Target, a DUF5615 family PIN-like protein from Ktedonobacterales: MAALYVDEGISRQLVIDLVAQGFVIVHALDLGPKGRHDTVLFREAQQRQTTIFTLNRADFLFLATAWQEWGLGNYFGIITPKPGKQPTPIVIAQTLLQYCRDTSSFINRIELF

Starting binder, a nanobody (VHH): QVQLVESGGGLVQAGGSLRLSCAASGRISGKNLNGWFRQAPGKERESVAAIFEAIGFIHYADSVKGRFTISRDNSKNTVYLQMNSLKPEDTAVYYCAALVREDKDGYRLRNYWGQGTQVTVSS

The site was largely helical, with a hydrophobic patch formed by target Phe62, Leu63, Trp67 and Trp70 and charged target residues Arg57, Asp59 and Glu69 around it. All three nanobody CDRs and framework Phe37 met this surface. Numbering runs sequentially along each chain rather than by an antibody scheme. All structures and binding effects are model predictions, and experiments might show otherwise. The starting nanobody served as the first baseline.

## Design 1: N34Y/G35N/Y107T

Once N34Y/G35N/Y107T was made, the predicted interaction was undermined, and the baseline stood. Binder Asn34 and Gly35 had grazed target Trp70, while Tyr107 had hydrogen-bonded to target Arg57 and rested against Leu61 and Pro83. The new binder could not be placed reliably. Larger residues at 34 and 35 may have crowded it, but no single edit could be blamed.

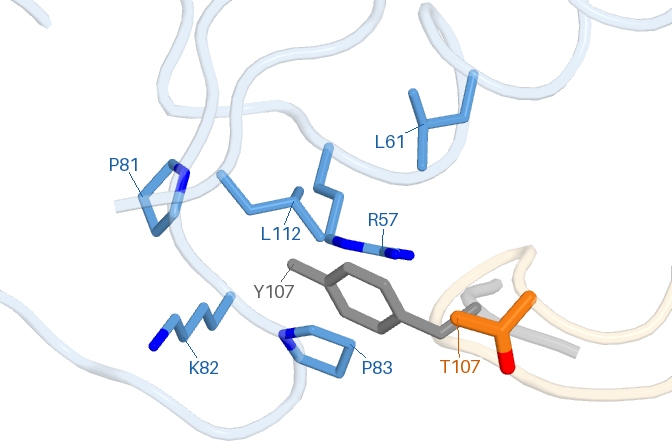
Y107T near target Arg57, Leu61 and Pro83, with the old side chain gray, the new one orange and target residues blue. In every panel, a dashed line is a polar contact in that particular model; the text goes by what most predictions agree on, which may be fewer bonds.

## Design 2: Y107Q

The Y107Q edit spared predicted affinity and was not carried forward. Binder Gln107 still touched target Arg57 and Pro83, but lacked the tyrosine's hydrogen bond and its contact with target Leu61. Those interactions apparently contributed little.

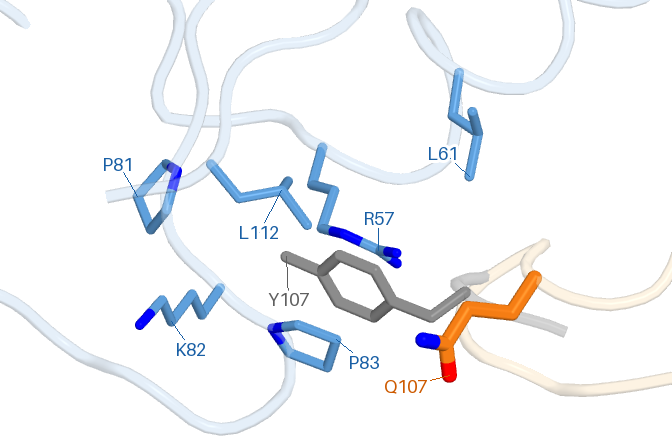
Y107Q beside target Arg57, Leu61 and Pro83.

## Design 3: L33V/A54D

When it came to L33V/A54D, modelled binding stayed where it was, as did the baseline. The shorter Val33 in CDR1 reached target Phe62 and Trp70 just as leucine had, and binder position 54 had no stable contact before or after. Binder Lys31 picked up target Phe62, and binder Phe52 reached target Ala66 and Leu72, without evident benefit.

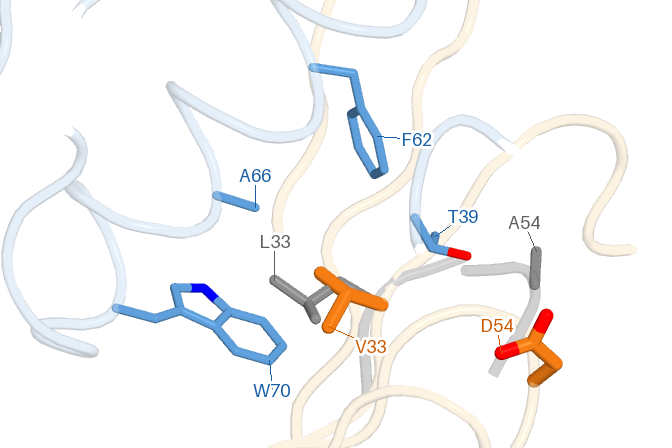
L33V/A54D with target Thr39, Phe62, Ala66 and Trp70, the old binder overlaid on the new pose.

## Design 4: N32K/Y107P

The N32K/Y107P variant showed essentially unchanged predicted binding and was set aside. Binder Lys32, like the asparagine, only brushed target Phe62. Pro107 kept none of the tyrosine's contacts, and binder Leu99 shifted from target Phe62 to Glu69. The aromatic ring at 107 again looked dispensable.

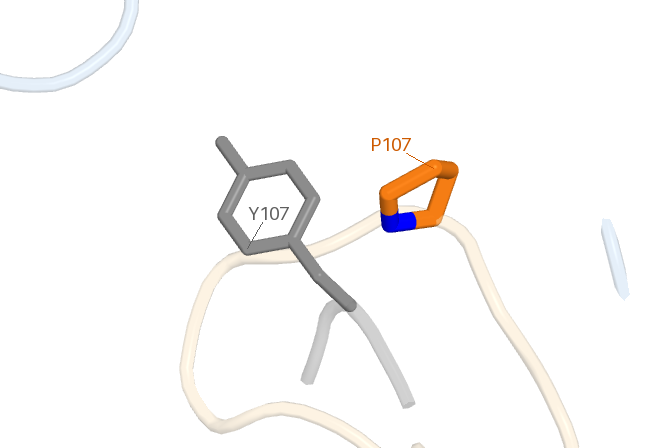
Y107P, the old binder overlaid on the new pose, with no target residue near enough to draw.

## Design 5: I55L/A98P

For I55L/A98P, predicted binding was down, so the baseline remained. Binder Ile55 had nestled against target Thr39 and Leu63, and Ala98 had skimmed target Trp70. No dependable pose emerged afterward. Proline removes a backbone NH and might have distorted the base of CDR3, though the altered branching at 55 could also have mattered.

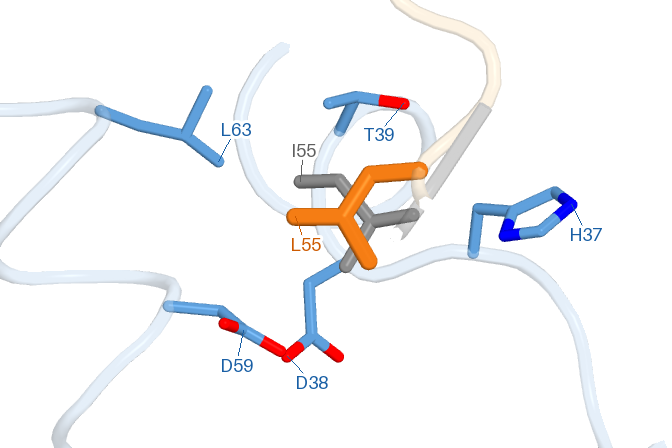
I55L among target His37, Thr39 and Leu63.

## Design 6: F52Q/F57L/G106N

With F52Q/F57L/G106N in place, the computed interaction was preserved at about the baseline level, and the edits were dropped. Binder Gln52 only grazed target Phe62, where phenylalanine had sat firmly. Leu57 kept target Trp67 but lost Leu63, and Asn106 gave up glycine's faint contact with target Ala58 and Leu61. The contacts did not explain why thinner packing cost so little.

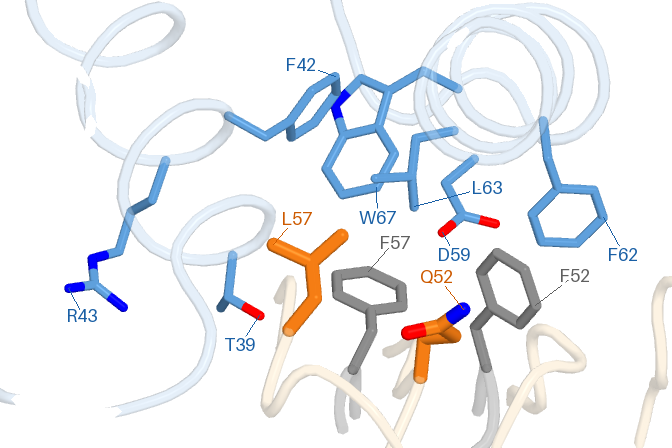
F52Q/F57L facing target Phe62, Leu63 and Trp67.

## Design 7: A54D/Y107P

The A54D/Y107P pair left predicted affinity about the same and was not kept. Binder Asp54 found no lasting partner, and Pro107 traded the tyrosine's contacts for a light touch on target Thr65. Binder Leu99 again moved from target Phe62 to Glu69, while Leu109 gained target Ala66, suggesting that CDR3 could resettle at little cost.

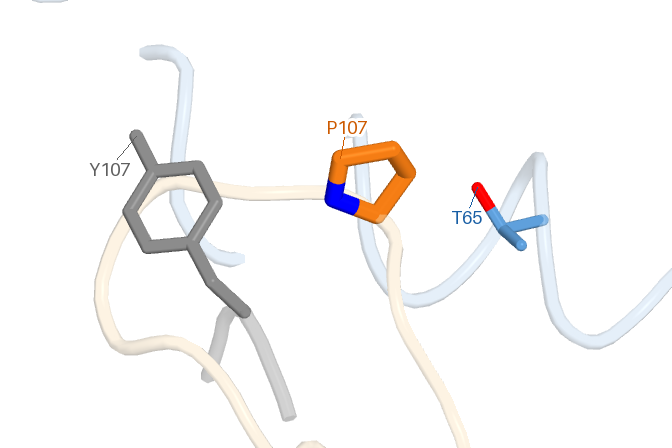
Y107P near target Thr65, the old binder overlaid on the new pose.

## Design 8: N34M/Y107P

As for N34M/Y107P, expected binding held level, and the baseline was retained. Binder Met34 was as marginal to target Trp70 as asparagine had been, so its hydrophobic side chain added no clear packing. Pro107 had no persistent contact, while binder Phe57 gained target Leu72.

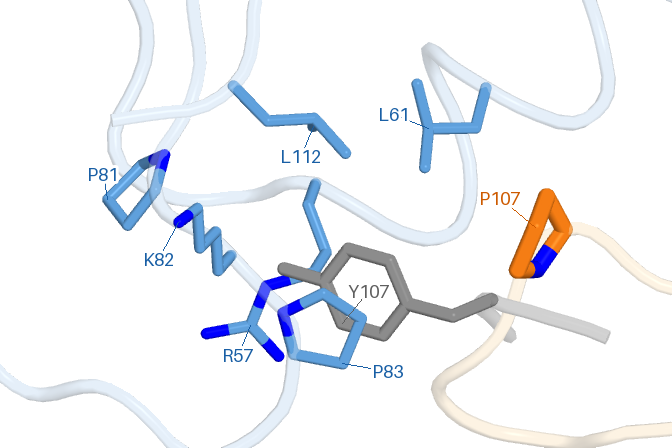
Y107P shown with target Arg57, Leu61 and Pro83.

## Design 9: R101K/Y107W

The R101K/Y107W variant showed similar modelled binding and was not adopted. Binder Lys101 stayed against target Phe62 but lost arginine's contact with target Ala58 and its salt bridge to Asp59. Trp107 lay against target Leu61, Pro83 and Leu112, leaving Arg57. The larger ring may have offset the lost polar contacts, or those may have mattered little.

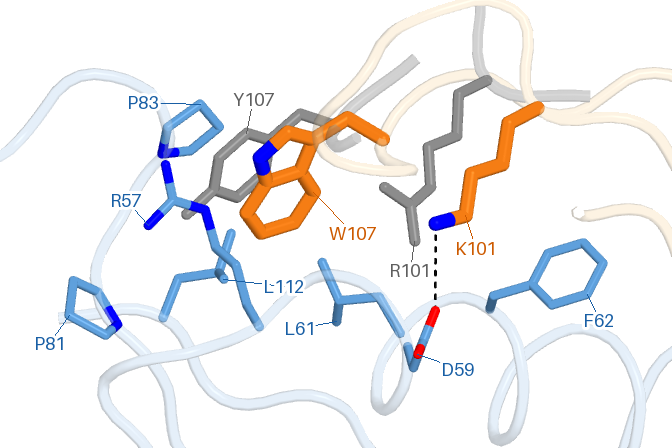
R101K/Y107W with target Arg57, Asp59, Leu61, Phe62, Pro83 and Leu112.

## Design 10: A54D

The prediction for A54D alone was flat, leaving the baseline in place. Alanine at this CDR2 position had no regular contact, and aspartate only skimmed target His37. In this pose the carboxylate seemed to lack a hydrogen-bond partner.

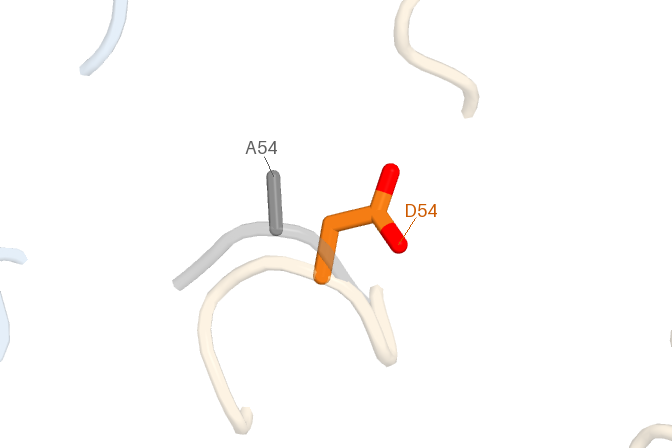
A54D, with no target residue close enough to be shown.

## Design 11: N34D/G106M

Once N34D/G106M was made, the predicted interaction remained much as before, and neither edit was kept. Binder Asp34 still only grazed target Trp70. Met106 exchanged glycine's slight contact with target Ala58 and Leu61 for an equally slight one with Pro83. Both positions appeared peripheral.

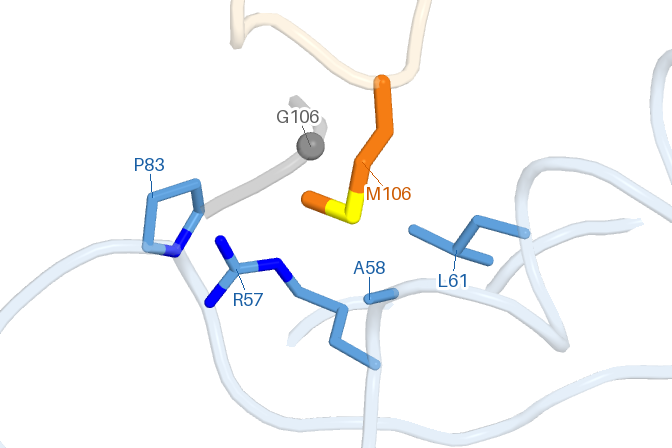
G106M near target Arg57, Ala58, Leu61 and Pro83.

## Design 12: L33V/Y107P/N111L

The L33V/Y107P/N111L edits boosted predicted affinity, and this became the baseline. Binder Val33 retained target Phe62 and Trp70, and Pro107 leaned on target Arg57 without a hydrogen bond. Leu111 replaced asparagine's hydrogen bonds to target Glu69 and Trp70 with packing against Glu69.

Elsewhere, binder Lys31 gained a salt bridge to target Asp38 and contact with Phe62, framework Ser47 met target Trp70, and binder Phe52 left target Phe62. The gain may have come from this wider reseating. Only N111L was previously untried, but it was never tested alone, so the credit belonged to the combination.

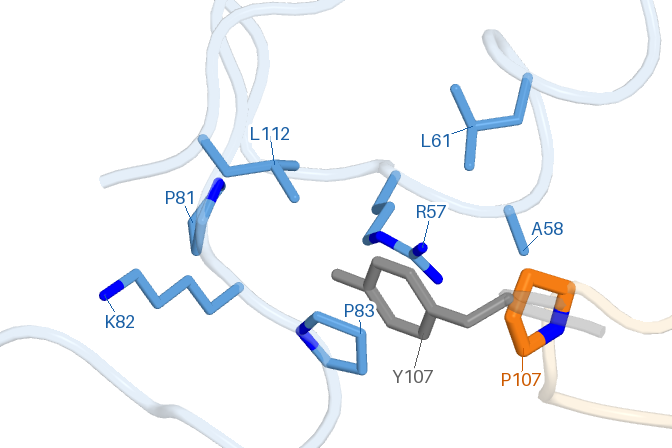
Y107P alongside target Arg57, Ala58, Leu61 and Pro83.

## Design 13: D105N

When it came to D105N, computed binding stayed where it was, and the edit was left out. Binder Asp105 had formed a salt bridge with target Arg57 at the start, but in this baseline it merely brushed target Ala58, as did asparagine. Removing the charge therefore broke no ion pair. Binder Arg101 gained contact with target Phe62.

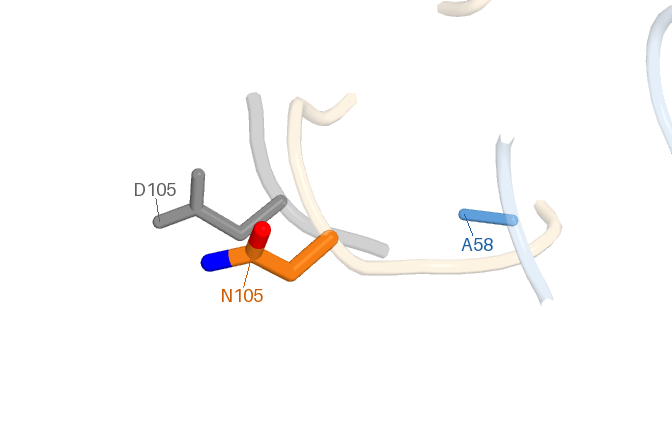
D105N next to target Ala58.

## Design 14: A54D

On this baseline, the A54D variant showed improved predicted binding and was carried forward. Binder Ala54 now lay just within reach of target Thr39, and aspartate turned that touch into a hydrogen bond, although binder Lys31 lost a salt bridge to target Asp59. The same edit had been neutral in Design 10. The intervening edits had probably positioned CDR2 where the carboxylate could accept a bond from the threonine hydroxyl.

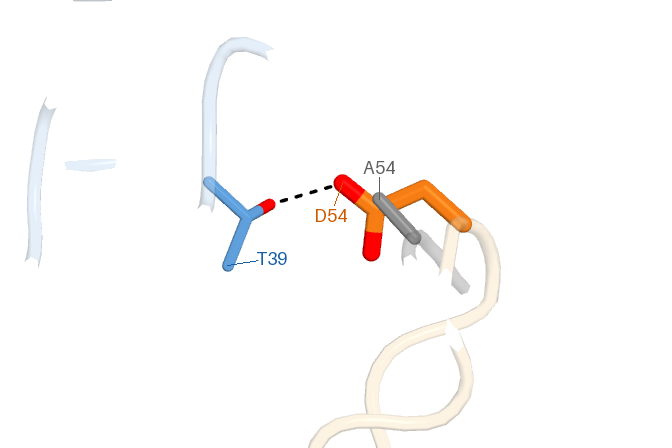
A54D beside target Thr39.

## Design 15: V33I/G35A/R101Y

For V33I/G35A/R101Y, predicted binding was sharply down, and the baseline held. Binder Val33 had sat against target Phe62 and Trp70, Gly35 had grazed Trp70, and Arg101 had touched target Ala58 and paired with Asp59. The new complex could not be modelled with confidence.

Leucine had fitted at 33, and Design 9 had tolerated losing the salt bridge at 101, albeit with the charge retained. As in Design 1, Gly35 had acquired a side chain, making crowding near target Trp70 plausible but unproven.

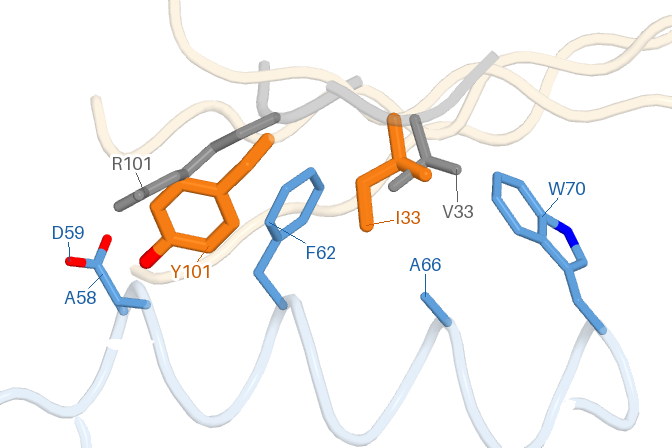
V33I/R101Y with target Ala58, Asp59, Phe62 and Trp70.

## Design 16: G106S

With G106S, the modelled interaction was preserved, and the baseline kept its glycine. That residue had only a fleeting contact with target Ala58, and serine had no consistent one. As with asparagine and methionine earlier, a side chain here seemed to find little to engage.

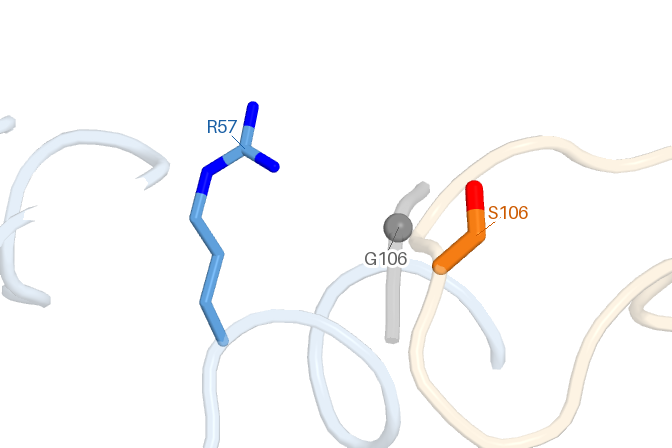
G106S near target Arg57.

## Design 17: N34M/L109S

The N34M/L109S pair raised predicted affinity and became the baseline. Binder Met34 still only brushed target Trp70, while the smaller Ser109 kept target Phe62 but lost Thr65. Binder Asp54 added packing against target Thr39, and framework Phe37 lost target Glu69. These contacts did not clearly explain the gain. N34M had appeared in the neutral Design 8, but on another baseline, so neither edit could be singled out.

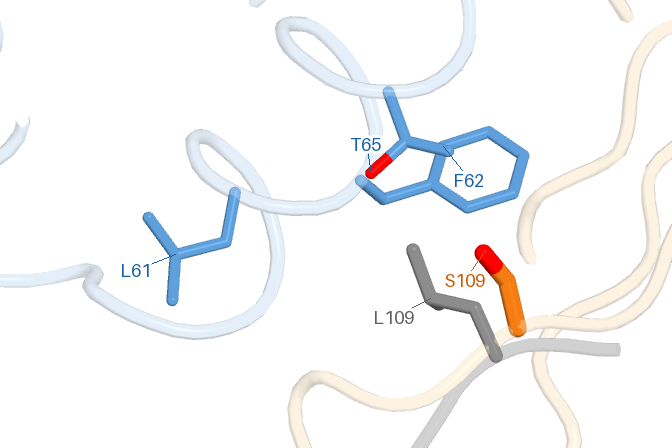
L109S facing target Leu61, Phe62 and Thr65.

## The resulting binder

Design 17 was the best overall, carrying L33V/N34M/A54D/Y107P/L109S/N111L. Its predicted binding was far better than that of the starting nanobody, with moderate confidence in the modelled interface.

Final sequence: QVQLVESGGGLVQAGGSLRLSCAASGRISGKNVMGWFRQAPGKERESVAAIFEDIGFIHYADSVKGRFTISRDNSKNTVYLQMNSLKPEDTAVYYCAALVREDKDGPRSRLYWGQGTQVTVSS

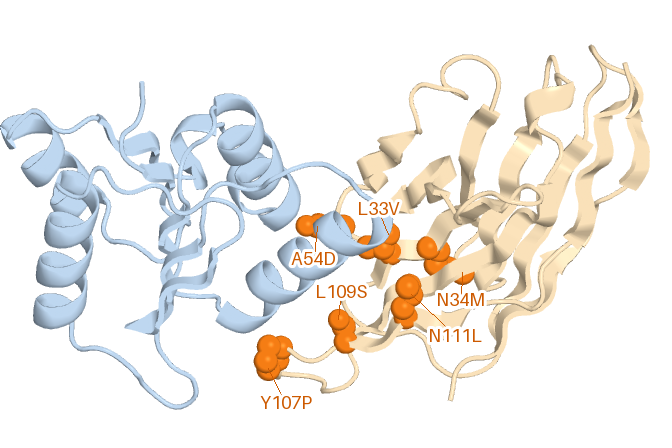
The whole final complex, with the target pale blue, the binder pale orange and side chains that differ from the start as orange spheres.

## What the predictions favored

The predictions favored a mostly nonpolar surface around target Trp70 and Phe62. Binder Val33 and Leu99 touched both, while Phe37, Ala50, Ala97 and Leu111 enclosed Trp70, which also hydrogen-bonded with framework Ser47 and Ala49. Binder Phe52, Phe57 and His59 covered the neighboring patch around target Trp67 and Leu72, though the rings at 52 and 57 had been replaceable on the starting baseline.

At the rim, the favored design offered complementary polar groups: binder Lys31 for target Asp38, Arg101 for target Asp59, and Asp54 for target His37 and Thr39. Asp54 was the only edit to improve predicted binding by itself, and it did so only when it reached Thr39.

Large side chains were unnecessary at binder 107 and 109, where proline and serine sufficed, and edits at 105 and 106 offered no evident gain. The changes to avoid, tentatively because each came only in combination, were a side chain at binder 35, proline at 98 and tyrosine at 101. The other edits in those weaker designs were not cleared either.